Nanobody design against a plasmid stabilization protein

Target, a plasmid stabilization protein from Flavobacteriales: MKVIYSKNALITLHEIIEFLEYRWTEKEIQNLNNDLEKLIESLRDKIISYPKIDSKANLRFAFIGKKQIKVFFETHNDSVEILLFWANKKDPKHLKFLLNLK

Starting nanobody, numbered sequentially along the chain: QVQLQESGGGLVQAGGSLRLSCAASGNISSIHVMGWYRQAPGKERELVASILVRTFKEYADSVKGRFTISRDNAKNTVYLQMNSLKPEDTAVYYCAAILISDTDRFDFDDPPNKYWGQGTQVTVSS

Modelled complex:
Amino acid sequence: MKVIYSKNALITLHEIIEFLEYRWTEKEIQNLNNDLEKLIESLRDKIISYPKIDSKANLRFAFIGKKQIKVFFETHNDSVEILLFWANKKDPKHLKFLLNLK
Amino acid sequence: QVQLQESGGGLVQAGGSLRLSCAASGNISSIHVMGWYRQAPGKERELVASILVRTFKEYADSVKGRFTISRDNAKNTVYLQMNSLKPEDTAVYYCAAILISDTDRFDFDDPPNKYWGQGTQVTVSS
């Protein structure tokens, strides 16, 4: 299973990490790294038990960082695309726009 | 427009340690992935370690627990601390950088090769 990051995923992850560098300890940041690594390993191994958001789009999400960050991804036959990292404090209307939800 | 300069390679005995450095210069404001790749004689270039967005790290299975990638944001420099070196680690090590503006999608296994350093030789003797 190939795991691919979209441009929006890289941008949103960068924004989250810049915010956390001044608020979280190194241990908390390392735990966040571990959460993402485990998610990616799960996706590469085709262990997919994450909740669907939209049945028509194969859109799913997972939590990392003690459920403070959602990772949205889309499954395909041979790949998984990480679409977005989303902190709970962000505007839900903007989230729907970035995910192309109605 | 990004220039990468590796340093820190050399000859070391098995079980020893080396620290590689890669300094980035030029138009670096949108760099999001930096990493180390290596190429042994007669083999293809392979991922060693990468750091996504300053803190997220990926390692090849063969180096986990022995190598550590890190980044100094103030100096725009990425490091590879290599411990418990083995003769199998002998290779030319290349720094790579990928700007967000140059990629629609990113795959750690097959990254777009936008910017490469010149490489630094690491030789591990038995």

All structures and binding changes here came from a computational model's assessment of predicted interfaces, not from measurement.

Trial 1. F108→L, in the binder's CDR3, improved predicted binding. Both side chains packed against target Y5, so an aromatic ring was not required. Binder F106 gained contact with target L10, binder F56 traded target N33 for I40, and binder L52 lost target L13. The smaller leucine may have let its neighbours settle differently. This design became the reference.

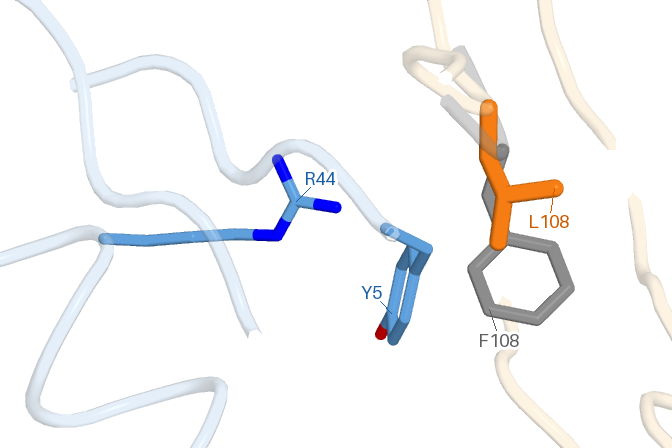
F108→L beside target Y5 and R44, with the old side chain gray, the new one orange and target residues blue. These views use one predicted model apiece and draw its polar contacts as dashes; a bond that most other predictions lack is treated as absent in the text.

Trial 2. D107→E, in CDR3, was predicted to be neutral. The aspartate had rested on target I4, whereas the longer glutamate lay against K2 on the same strand, and binder F56 regained target N33. These exchanges apparently balanced out, and D107 stayed.

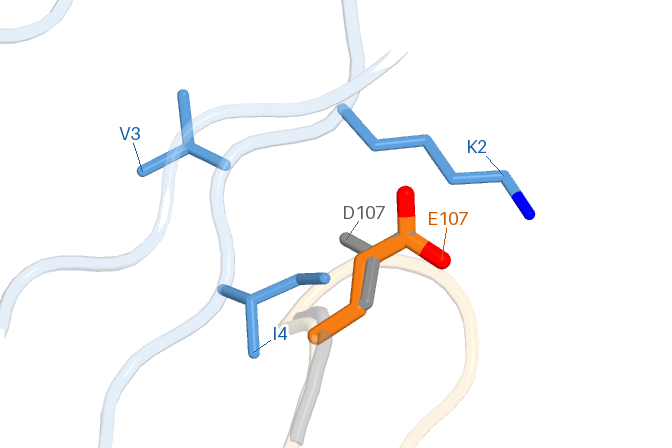
D107→E with target K2, V3 and I4.

Trial 3. With I31→L in CDR1 and T55→R in CDR2, the modelled interface improved. Position 31 had no consistent target contact in either form. T55 had touched target I17 and hydrogen-bonded to N33; arginine gave up those bonds but lay along I17 and I29 and formed a salt bridge with E26. Binder F56 shifted from target E37 and I40 onto L13, I17 and L32. Arginine's long, charge-tipped chain is the likelier cause, although neither change was tested alone. Both entered the reference.

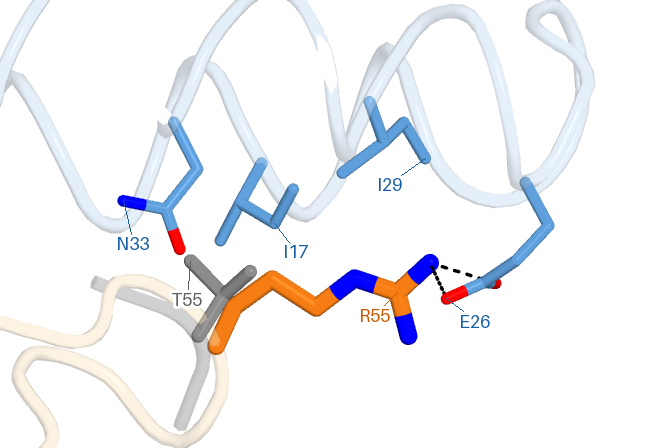
T55→R with target I17, E26, I29 and N33.

Trial 4. L108→G was predicted to be strongly deleterious. Leucine had covered target Y5, and with glycine the model could not place the binder reliably. Losing that hydrophobic cover, and perhaps loosening CDR3, could account for it. L108 was retained.

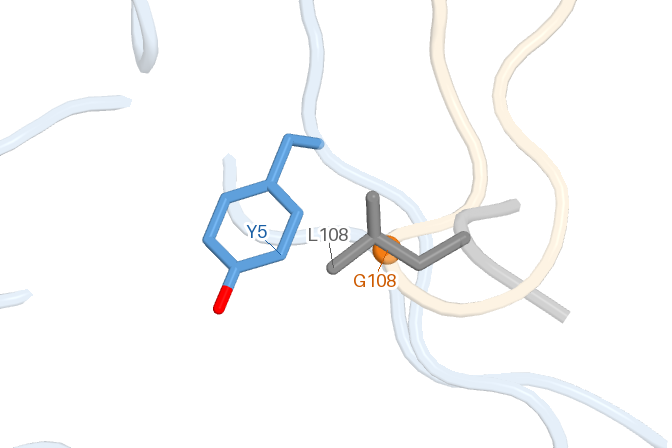
L108→G with target Y5.

Trial 5. R105→S, in CDR3, reduced predicted binding. Arginine had lain against target I4 and formed a salt bridge with E81, while serine only grazed I4, Y5, S6 and E81. It probably lacked both the reach and the charge for this site, and was not kept.

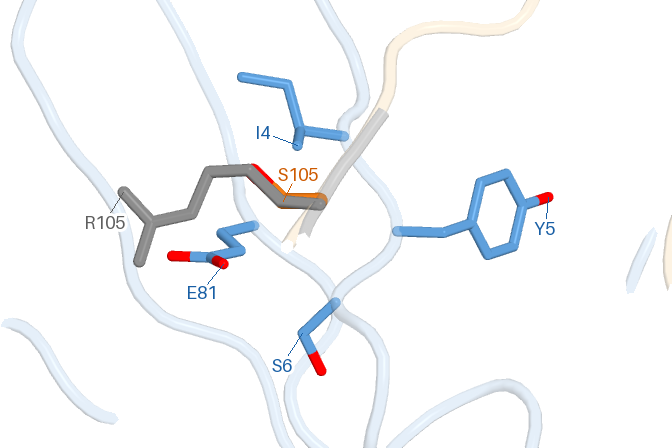
R105→S with target I4, Y5, S6 and E81.

Trial 6. Together, F56→S in CDR2 and R105→V were predicted to impair binding severely. No dependable binding arrangement emerged. F56 had filled a largely hydrophobic helical patch of target L13, I17, L32, N33 and L36, which serine could hardly cover, and valine could not replace the salt bridge to target E81. Their separate costs were unresolved, and both were dropped.

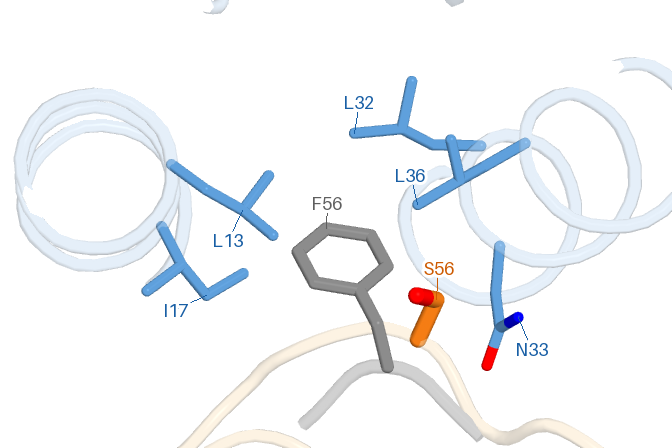
F56→S laid onto the earlier design's pose, with target L13, I17, L32, N33 and L36.

Trial 7. The modelled interface deteriorated sharply with L52→F in CDR2. Leucine had packed on target Y5; phenylalanine met L10 and L13 instead. Binder V53 moved from target L13 to I17, binder R55 gained a salt bridge with target E21, and binder D61 left the like-charged target E41. These contacts do not explain so large a loss, though the ring may have pushed CDR2 out of position. L52 stayed.

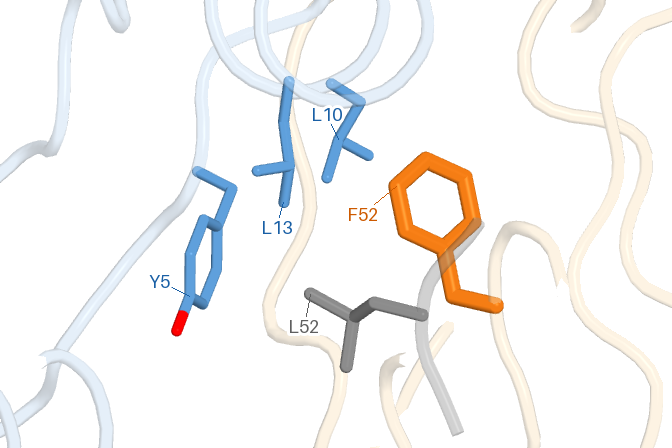
L52→F with target Y5, L10 and L13.

Trial 8. S101→N and R105→K, both in CDR3, left predicted binding essentially unchanged. Position 101 only brushed target K7 either way. Lysine preserved the packing on target I4 and the salt bridge with E81, suggesting that either long, positive side chain could serve. The reference stood.

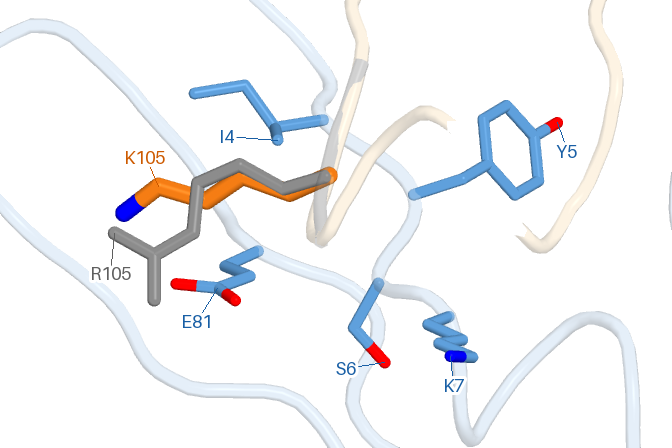
R105→K with target I4, Y5, S6, K7 and E81.

Trial 9. The pair S101→F and R105→L was predicted to be deleterious. F101, like serine, scarcely reached target K7. L105 packed on target I4, S6 and E81 but could form no salt bridge. A new hydrogen bond from binder E58 to target Y5 and a salt bridge from binder D107 to target K2 did not compensate. The missing charge was a plausible cause, though not isolated, and neither change was kept.

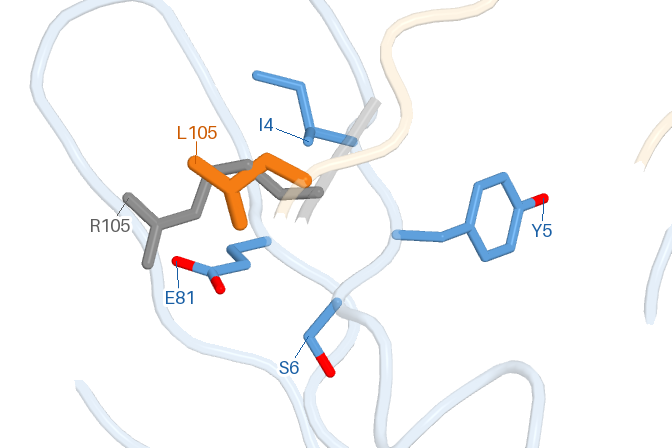
R105→L with target I4, Y5, S6 and E81.

Trial 10. Predicted binding fell steeply with V53→S in CDR2 and I100→Q in CDR3. V53 had packed on target L13 and H14, and I100 on K7 and L10; the variant could not be positioned with confidence. Both changes put polar groups against the same largely hydrophobic helix face, so either or both could have been responsible. The reference was retained.

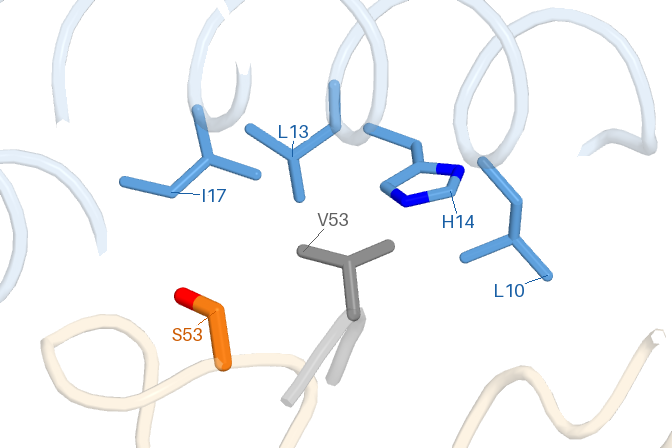
V53→S laid onto the earlier design's pose, with target L10, L13, H14 and I17.

Trial 11. R105→Y was predicted to impair binding. Tyrosine packed on target I4, S6 and E81 and hydrogen-bonded to E81, while binder E58 gained a hydrogen bond to target Y5. Read alongside serine, leucine and lysine, this suggested that neither bulk nor a neutral hydrogen bond could replace the positive charge. R105 stayed.

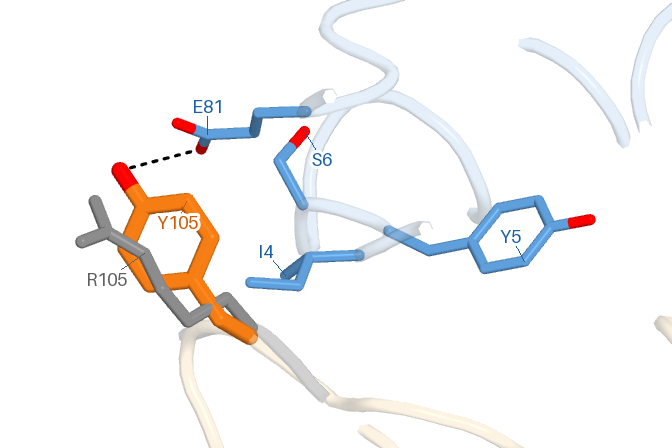
R105→Y with target I4, Y5, S6 and E81.

Trial 12. E58→L, in CDR2, was predicted to be beneficial. Glutamate's salt bridge with target R44 gave way to leucine packing against target E37, and binder D107 gained contact with target I4. That bridge may have been worth little, since an acid here would also sit near the negative E37, whereas leucine could pack without repulsion. This design became the reference.

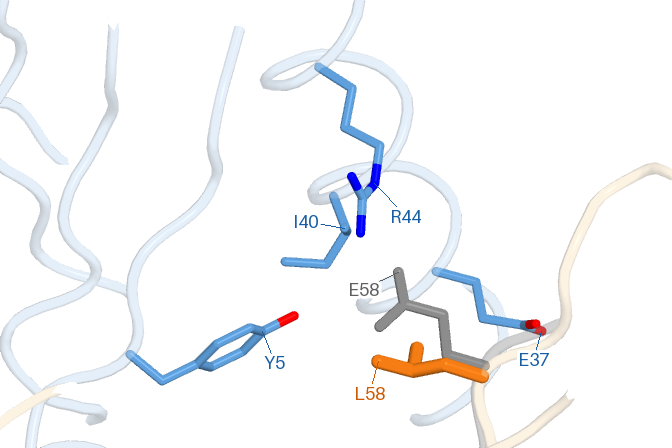
E58→L with target Y5, E37, I40 and R44.

Trial 13. Predicted binding was about the same after I100→V. Valine touched target K7, L10 and I11 just as isoleucine had, so a slightly smaller branched hydrophobic side chain appeared sufficient. The reference kept I100.

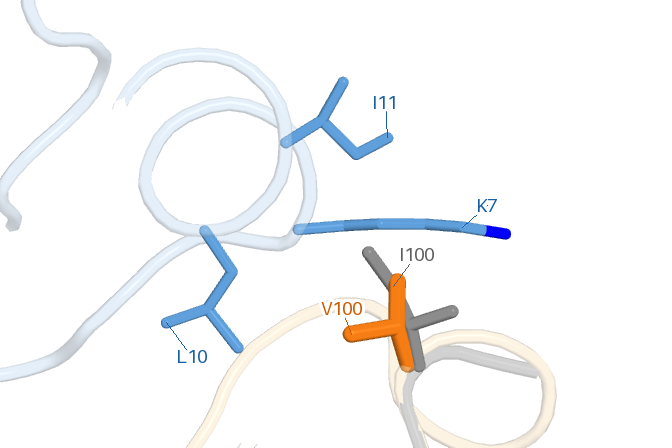
I100→V with target K7, L10 and I11.

Trial 14. Combining V53→A with R105→S greatly reduced predicted binding. The model found no convincing placement. V53 had packed on target L10, L13 and H14, and R105 had engaged I4 and E81. Because R105→S alone had cost less in trial 5, trimming V53 probably added to the damage, although the reference had since changed. Both were discarded.

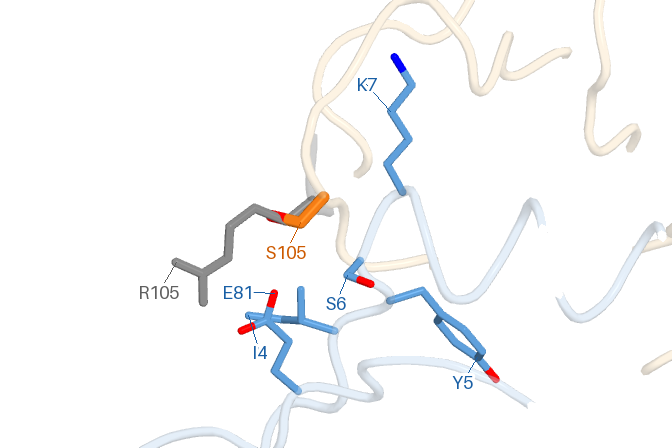
R105→S with target I4, Y5, S6, K7 and E81.

Trial 15. With L108→W, the modelled interface deteriorated badly. Tryptophan still packed on target Y5, but binder V33 lost target L10, and binder V53 slid from target L10 and L13 to I17. The large ring seemingly levered the binder away from the helix. With glycine apparently too small and phenylalanine less favourable, leucine remained the best fit tried.

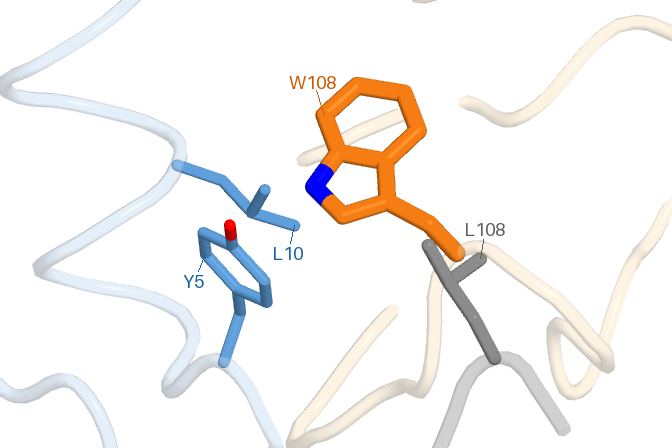
L108→W with target Y5 and L10.

Trial 16. R54→I, in CDR2, was predicted to be deleterious. Arginine had only skimmed target H14 and E21, and isoleucine only H14, so direct contacts explained little. A positive charge may have helped near target E21 and E18, the latter its salt-bridge partner in the starting design. R54 was retained.

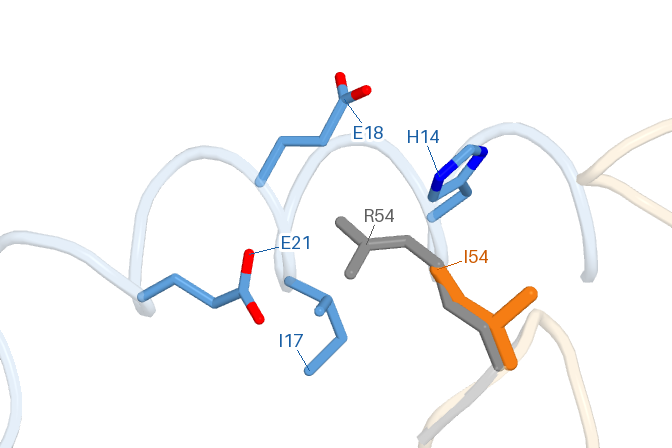
R54→I with target H14, I17, E18 and E21.

Trial 17. F106→V, in CDR3, was predicted to be neutral. Valine lost the packing on target Y5 but kept both the backbone-to-backbone hydrogen bond with Y5 and the contact with L10. Binder V33 lost target L10, and binder D107 lost target I4. The backbone pairing may have mattered more than the ring. F106 stayed.

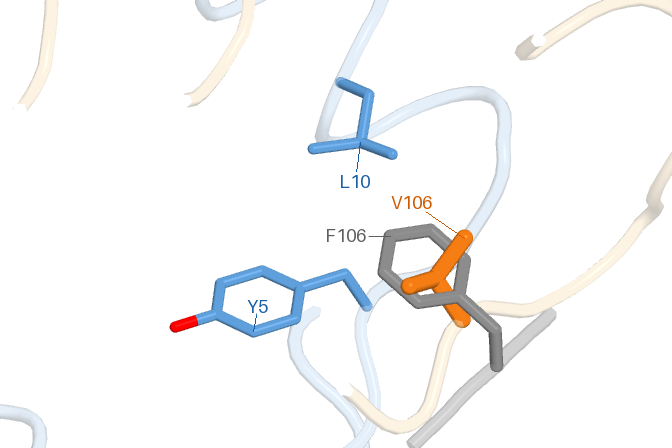
F106→V with target Y5 and L10.

The best design was the reference from trial 12, carrying I31→L, T55→R, E58→L and F108→L. Its interface was confidently modelled, and its predicted binding was far better than the starting nanobody's.

Final sequence: QVQLQESGGGLVQAGGSLRLSCAASGNISSLHVMGWYRQAPGKERELVASILVRRFKLYADSVKGRFTISRDNAKNTVYLQMNSLKPEDTAVYYCAAILISDTDRFDLDDPPNKYWGQGTQVTVSS

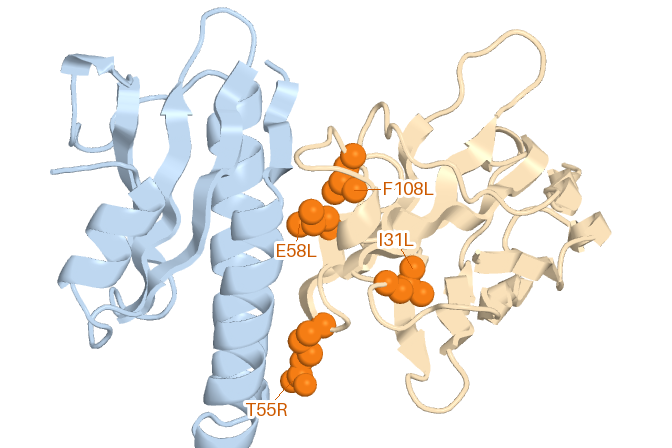
The final complex, with the target pale blue, the binder pale orange and side chains that differ from the start as orange spheres.

For this target, the predictions favor a closely fitted hydrophobic centre. Binder L52 and L108 covered target Y5, binder V53 and I100 met the helix face from K7 to H14, and binder F56 filled the patch around target L13, I17, L32 and L36. Leucine suited 52 and 108, and isoleucine or valine suited 100. Valine at 53 and phenylalanine at 56 seem worth keeping, though they were changed only in combinations. Binder 104 and 106 paired through their backbones with target K7 and Y5, and 106 accepted phenylalanine or valine.

Around that centre, the predictions favor a long positive side chain at binder 105 for target E81, arginine at 54, probably arginine at 55 for target E26, and leucine over glutamate at 58. They argue against large rings at 52 or 108, glycine at 108, uncharged residues at 105 and, less certainly, small or polar replacements at the hydrophobic positions.